# Fitting a two-helix minibinder to a cyanobacterial Hpt domain

The site on this Hpt domain-containing protein from Cyanophyceae posed a problem of mixed chemistry. Its helices displayed aliphatic and aromatic side chains right beside carboxylates, so a binder had to cover the greasy surface without burying charges that had no partner. Every structure and binding effect described here was computed, and none of these proteins was made or assayed.

Target sequence: MNVSSQPPNPPSTSQCSLILQIDWDHLHQLSDSDPEFEVQLLGLFVDDTDVHLIPLEDAIAHQQFDEIEKLAHYIKGASANVGVHGIYVSAEQLEIYAQHHQPDGLEHCYQAIAAHTHQLQTWVRSQQRPHPIDGCDNAPNPS

Starting binder, 65 residues: KKEKKKIIKEMIKIYQELKEIFKEILRELEYNKLFSSEEKKEMREIIEEMWKILMEAIFELLNEN

Co-folded model of the target and the binder:
């Protein structure tokens, strides 16, 4: 199993939007359609979620269901704030598994949240680099 | 309007800079054997609550538009 410790090639803007199911209409409302600000808001969400993955992994390893539920609920709310549905769905499922004390589903949900967070992080960094990046499609605003 | 958006952008930058500091603190807590497991958990919980407060403040201001 290739659990990559090395970053893969960053996904294109279109692939990132599909995988993460980003609600661009919501982001446009938050940002007043400022694309640089939208990237900053997504970066904020990524940084916030990344910090919370540390205690979430620990809570899952020790089957601390109340803590897992609390963290999953928080990540769910944060993802809703920015409109990252791909993470929202995985966080909601994690919350449900924790509420029902179902340990078998926890790791899968955690890995999905972590993988999507890393994918979004890579995309955000590619949008904030100082030099031009080939293949930039001008993050299209899917309606 | 535009001044509020500019302030929010600066808050986001500060939040992101603080993220690196807090990640380093959490990592040191995990590797440092000077603190008990309960003390490490309490410190982690305080840091997590600070993150929650900062994040809520940013989005509360953002939603005021």
């Amino acid at each position: 199993m290739n659990v990559s410790s090395q970053p893969p090639n960053p996904p294109s803007t279109s692939q990132c939007s599909l995988i993460l199911q980003i609600d661009w209409d919501h982001l446009h409302q938050l940002s007043d359609s400022d694309p640089e600000f939208e990237v900053q808001l997504l970066g904020l969400f990524v940084d916030d979620t990344d910090v919370h993955l540390i205690p979430l992994e620990d809570a899952i390893a020790h089957q601390q269901f109340d803590e897992i539920e609390k963290l999953a609920h928080y990540i769910k709310g944060a993802s809703a704030n920015v409109g990252v549905h791909g993470i929202y769905v995985s966080a909601e499922q994690l919350e449900i598994y924790a509420q029902h004390h179902q340990p078998d589903g926890l790791e899968h949900c955690y890995q999905a949240i972590a993988a999507h967070t890393h994918q979004l992080q890579t995309w955000v960094r590619s949008q904030q680099r100082p030099h031009p990046i080939d293949g930039c499609d001008n993050a299209p605003n899917p309606s | 309007k535009k001044e509020k958006k500019k302030i929010i952008k600066e808050m986001i930058k500060i939040y992101q800079e603080l993220k690196e500091i807090f990640k380093e603190i959490l990592r040191e807590l995990e590797y440092n054997k000077l603190f008990s497991s309960e003390e490490k958990k309490e410190m982690r919980e305080i840091i997590e609550e600070m993150w929650k407060i900062l994040m809520e403040a940013i989005f509360e201001l953002l939603n005021e538009n």

In the starting model, both binder helices leaned on the target's F37 and L44, while lysines on helix 1 paired with the target's D34 and D47.

## Variant 1: K5S, I8M, I12T

On binder helix 1, K5 formed a salt bridge with target D34, K5 and I8 lay against target F37, and I12 covered target L44. Replacing all three was expected to reduce affinity greatly.

No reliable bound arrangement emerged, so new contacts could not be assigned. Losing a charge pair and two isoleucines probably undermined this end of the interface. The starting design remained the current lead.

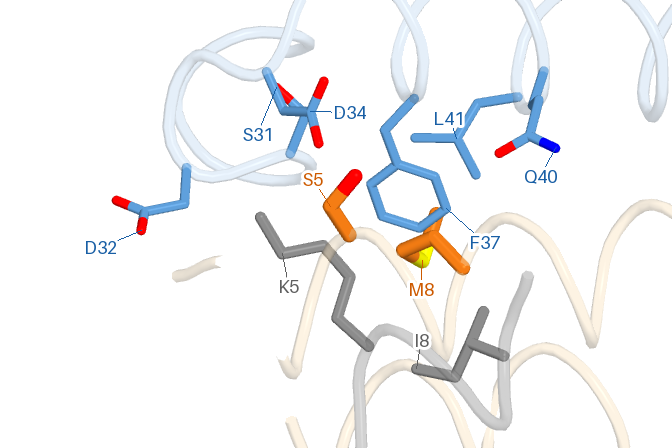
K5S and I8M overlaid on the earlier design's pose near target D34, F37 and L41, with old side chains gray, new ones orange and target residues blue. Dashes in these pictures mark polar contacts in a single prediction; the text goes by what most predictions agree on, which may be fewer bonds.

## Variant 2: K9R, Y15H, M55F

Binder K9 paired with target D34 and touched F37. Y15 on helix 1 and M55 on helix 2 both met target L44 and D48, with the tyrosine hydrogen-bonding to D48. The variant was expected to be a much stronger binder and became the current lead.

R9 kept the lysine's contacts and added a hydrogen bond to target Q40. H15 lost the bond to D48 but also touched target D47, and F55 extended to target A78. Binder K23 and R27 now reached target I54. Arginine's extra donors and fuller packing by the phenyl ring were plausible contributors, though no substitution was isolated.

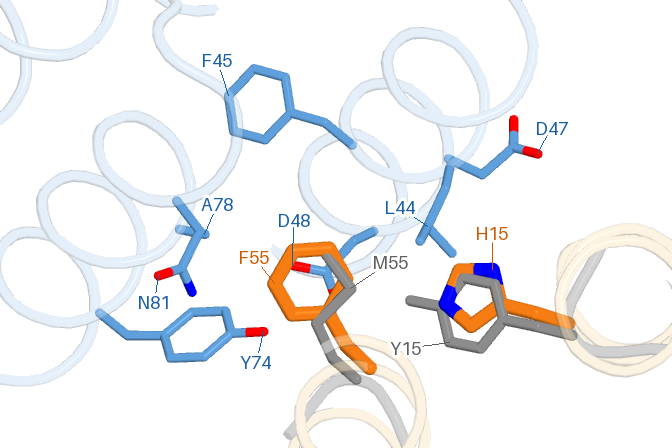
M55F and Y15H among target L44, F45, D47, D48 and A78.

## Variant 3: N63K

N63, near the end of binder helix 2, only grazed target L30. Lysine here was computed to be strongly unfavorable and was not kept.

K63 found no lasting partner. Farther away, binder R27 left target I54, and binder W51 lost its hydrogen bond to the backbone of target D48. Nothing local explained so large an effect.

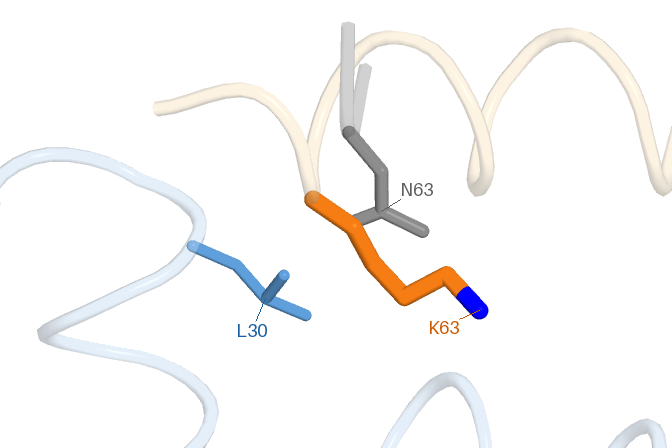
N63K beside target L30.

## Variant 4: K52Q

Binder K52, on helix 2, rested against target Y74. The change to glutamine was predicted to be helpful and was carried forward.

Q52 stayed on Y74 and gained a hydrogen bond to the target's H52. A neutral amide can either donate to or accept from an imidazole, which probably made it the better neighbor.

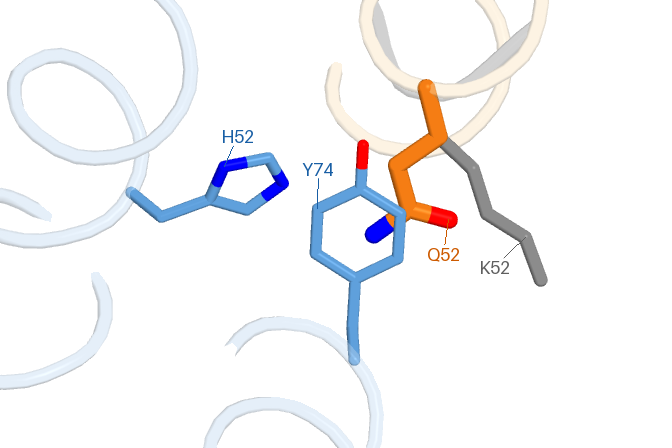
K52Q with target H52 and Y74.

## Variant 5: K19Y, L26Q, K41M

Binder K19 bridged target D47 and D50, though close to the like charge of target R125. Binder L26 skimmed target V51, I54 and P55, and K41 had no persistent contact. Together the substitutions were predicted to be very harmful, and the current lead stood.

Y19 hydrogen-bonded to target D50 and Q121, Q26 bonded to the backbone of target V51, and M41 remained unengaged. The new neutral bonds apparently did not repay the loss of two salt bridges and of binder W51's bond to the target backbone.

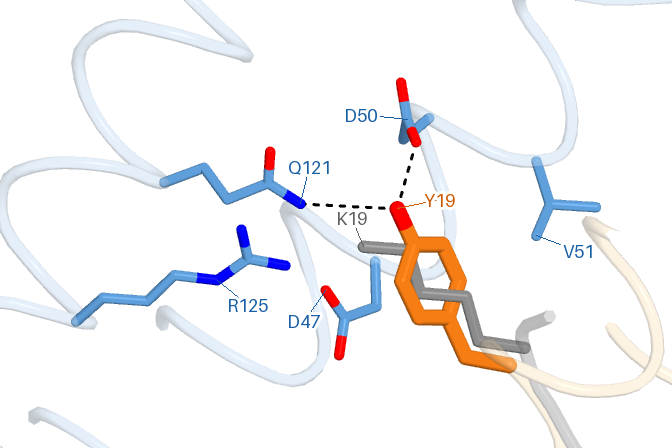
K19Y near target D47, D50, V51, Q121 and R125.

## Variant 6: K19Y, E30H, W51N

Here the lysine bridging target D47 and D50 was replaced along with binder E30, which sat against the like-charged target D58, and W51, which covered target V51 and hydrogen-bonded to both the side chain and backbone of D48. This combination was expected to reduce affinity and was dropped.

Y19 behaved as before, and H30 scarcely reached D58. N51 kept the side-chain bond to D48 and touched target V51 and H52, but lost the backbone bond. Both tyrosine variants thus gave up the same salt bridges and backbone bond, a plausible shared cost.

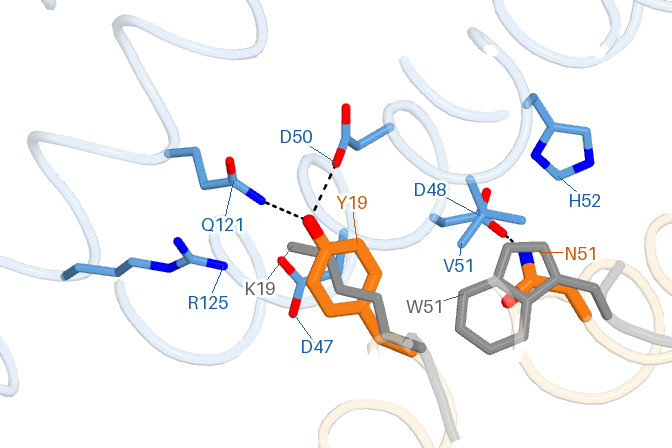
K19Y and W51N with target D47, D48, D50, V51, H52 and Q121.

## Variant 7: K5Q, R27W, F55N

Binder K5 engaged target S31, D34 and F37, R27 lay on target I54, and F55 nestled among target L44, F45, D48 and A78. The result was expected to be a far weaker binder and was set aside.

Q5 held the S31 backbone and F37 but lost the salt bridge, and W27 made no stable contact. N55 traded all of the ring's packing for a hydrogen bond to target Y74. Vacating that largely nonpolar patch was probably costly, although helix 1 also lost contacts with target D47, D48 and D50.

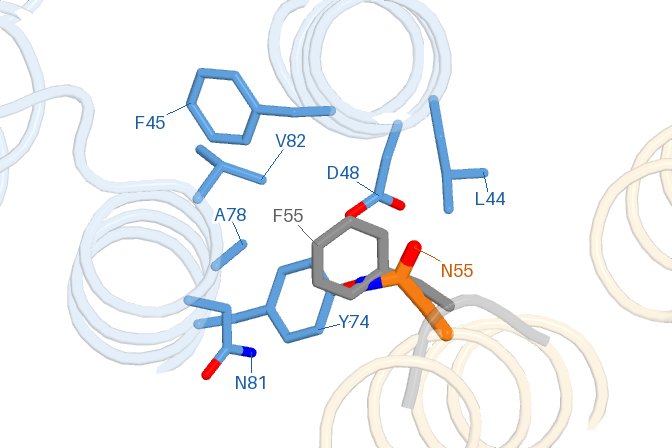
F55N amid target L44, F45, D48, Y74 and A78.

## Variant 8: K23L, Q52E, E56H

Binder K23 paired with target D50 while lying across V51 and I54. Q52 contacted target H52 and Y74, and E56 brushed that same tyrosine. The set was computed to be highly unfavorable, leaving the current lead unchanged.

L23 lost the salt bridge and hardly reached the two aliphatic residues. E52 preserved the glutamine's contacts, H56 had no regular partner, and binder W51 lost its bond to the target backbone. Lysine seemed to suit position 23 by offering both a long hydrocarbon stem and a charged tip. The new carboxylate at 52 may also have been unwelcome on this acidic face.

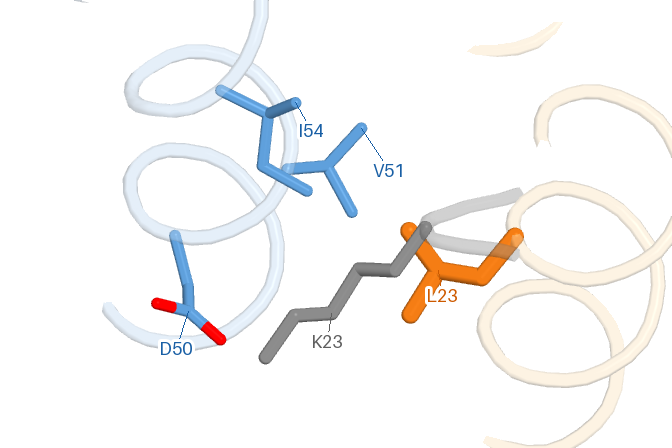
K23L facing target D50, V51 and I54.

## Variant 9: N63K

Binder N63, still in marginal contact with target L30, was again changed to lysine, now with Q52 present. It was predicted to be harmless but no improvement, and was not adopted.

K63 again had no steady partner, while binder K41 gained a salt bridge to target E67. The contacts at position 63 did not explain the contrast with variant 3, so neither result made a safe general rule.

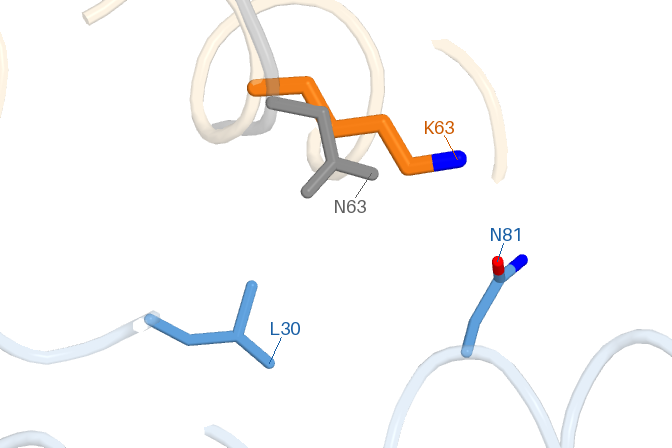
N63K near target L30 and N81.

## Variant 10: H15T, W51Q, L62I

Binder H15 touched target L44, D47 and D48, W51 bonded to target D48 and covered V51, and L62 sat on target F37 and L41. These substitutions were expected to reduce affinity sharply and were discarded.

T15 retained only L44 and Q51 only V51, whereas I62 kept the leucine's partners and added target L30. The likeliest damage was around target D48, which lost both rings and the indole's hydrogen bonding.

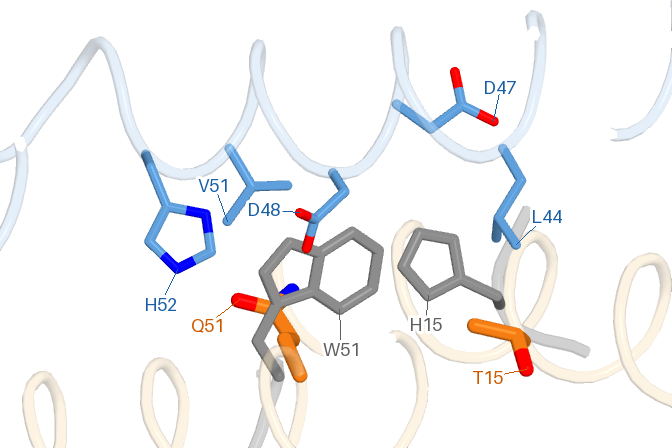
W51Q and H15T with target L44, D47, D48 and V51.

## Variant 11: Q16R, E30Q, E48L

Binder Q16 lightly touched target D47, and E30 lay against target D58. On helix 2, E48 rested on target P55 near another carboxylate, target E67. Changing the three was expected to enhance affinity, and this variant became the current lead.

R16 formed a salt bridge with D47, while Q30 and L48 kept their predecessors' packing without the repulsion. Each substitution made the binder less negative or more positive, so better charge complementarity was a reasonable reading of the joint gain.

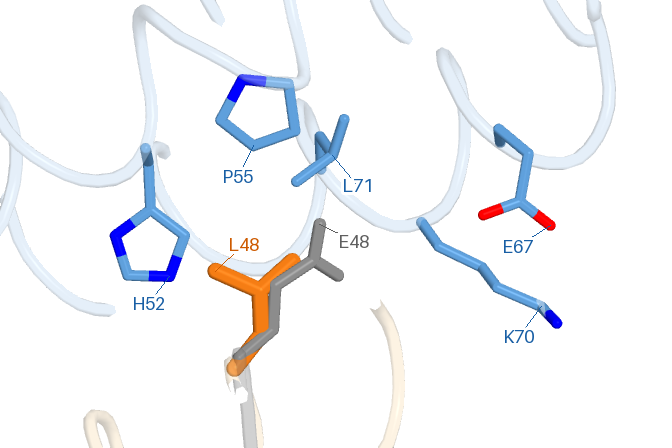
E48L near target H52, P55, E67 and L71.

## Variant 12: L62V

Binder L62 contacted target F37 and L41 from late in helix 2. Valine was computed to be roughly neutral, and leucine stayed.

V62 kept L41 and exchanged F37 for target L30, while binder F55 slipped off target F45. This spot apparently accepted more than one arrangement of aliphatic packing.

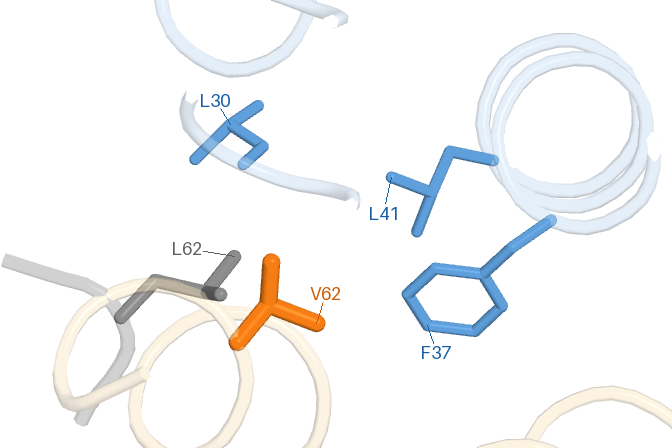
L62V with target L30, F37 and L41.

## Variant 13: H15F, R44H, F59L

Binder H15 lay over target L44, D47 and D48. Binder R44 bridged target D58 and E67, bonded to Q64 and touched P55, and binder F59 covered target L44, N81 and V82. The variant was expected to be a weaker binder and went no further.

F15 kept the histidine's partners, but H44 lost the whole polar network and L59 reached only N81. Binder W51 also lost its bond to the target backbone. The shorter, mostly neutral histidine at 44 and thinner packing at 59 were the likelier causes.

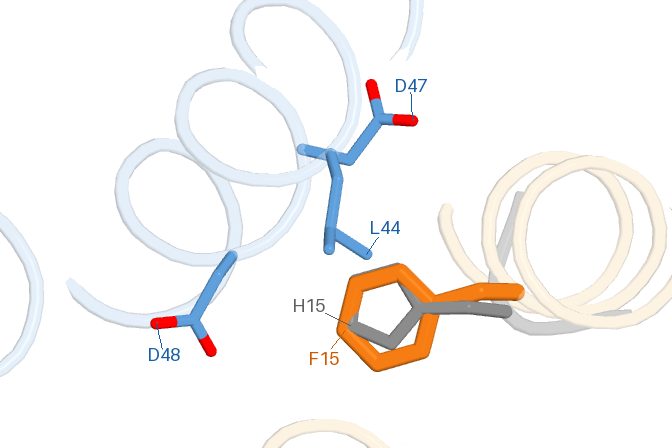
H15F against target L44, D47 and D48.

## Variant 14: I12L, R16E, Q52M

Binder I12 touched target Q40 and L44, R16 paired with target D47, and Q52 hydrogen-bonded to target H52. Their replacement was predicted to be harmful, so the current lead was retained.

L12 added target F37, E16 made only glancing contact with D47, and M52 lay against target H52 and Y74 without a hydrogen bond. The added nonpolar contact probably could not offset a reversed charge and a lost polar bond.

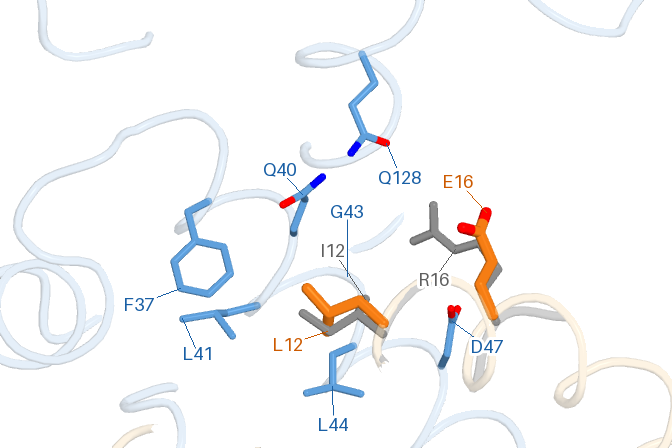
I12L and R16E near target F37, Q40, L44 and D47.

## Variant 15: I8V, I14V, F59M

Binder I8 leaned on target F37, I14 had no consistent target contact, and F59 covered target L44, N81 and V82. Predicted affinity was essentially unchanged, and the substitutions were not taken up.

V8 still reached F37, and V14 stayed out of the interface. M59 kept N81 and V82 while trading L44 for target L30. Flexible methionine seemed able to stand in for much of the ring's surface.

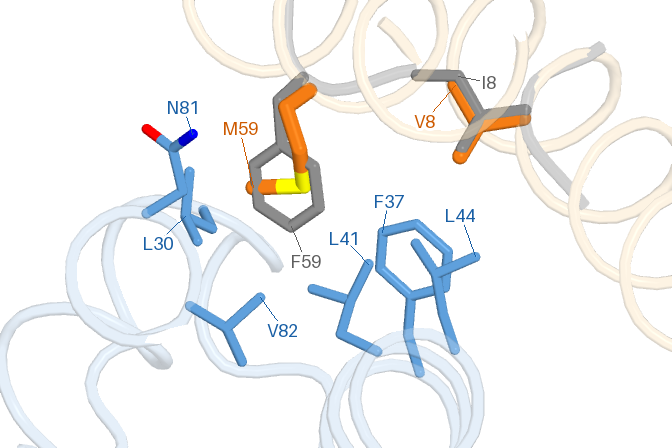
F59M and I8V with target L30, F37, L44, N81 and V82.

## Variant 16: E45D, F59M, L62V

Binder E45 paired with target K70, F59 met target L44, N81 and V82, and L62 met target F37 and L41. The combination was computed to be neither favorable nor unfavorable, and the current lead held.

D45 kept the salt bridge but came close to target E67. M59 preserved the ring's partners, and V62 again settled on target L30 and L41. Conserving each side chain's chemical character probably explained the even result.

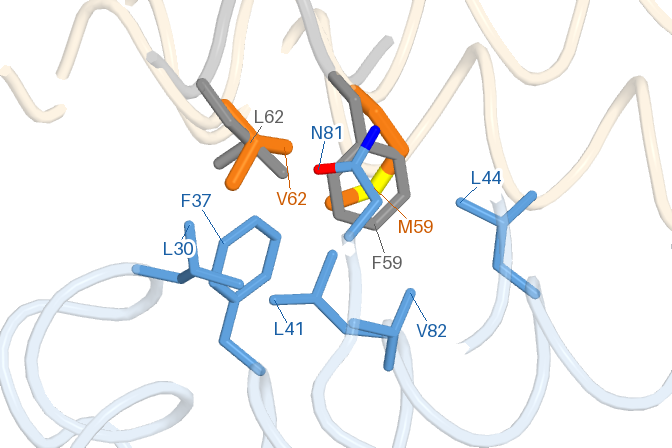
F59M and L62V among target L30, L41, L44, N81 and V82.

## The final design and what the target wanted

The best design was variant 11, carrying K9R, Y15H, Q16R, E30Q, E48L, K52Q and M55F. It was expected to be a much stronger binder than the start, and its interface was modelled with confidence.

Final sequence: KKEKKKIIREMIKIHRELKEIFKEILRELQYNKLFSSEEKKEMREIILEMWQILFEAIFELLNEN

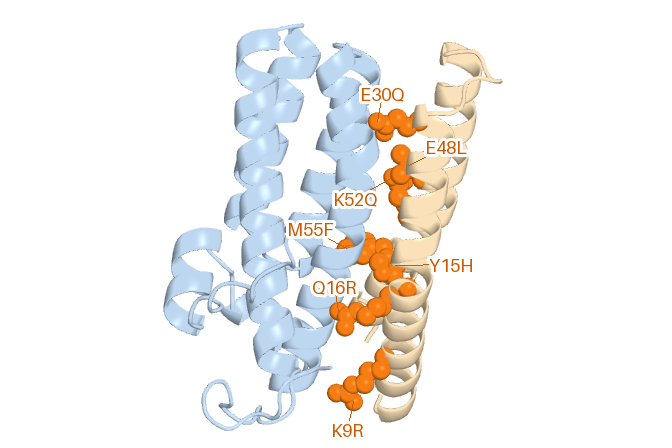
The final complex, with the target pale blue, the binder pale orange and side chains that differ from the start as orange spheres.

The predictions favored long, positive side chains along the target's acids: binder positions 5 and 9 at D34, positions 16, 19 and 23 at D47 and D50, and positions 41 and 44 at the E67 and D58 cluster. The best design had neutral residues in place of the glutamates at binder positions 30 and 48, but kept an acid at 45, opposite target K70. Glutamine at 52, bonded to target H52, was the only gain traced to a single substitution.

For packing, the predictions favored rings at binder positions 15, 51 and 55, with H15 over target L44 and D47, W51 hydrogen-bonding to target D48, and F55 reaching from target L44 to A78. Binder positions 8, 12, 58, 59 and 62 supplied hydrophobic cover around target F37, L41, L44 and V82, with valine tolerated at 8 and 62 and methionine at 59.

The changes to avoid, judging mostly from combined substitutions, were removing or reversing the positive charges that met target acids and replacing the central rings with small polar side chains. Such variants were predicted to bind more weakly even when they gained new hydrogen bonds.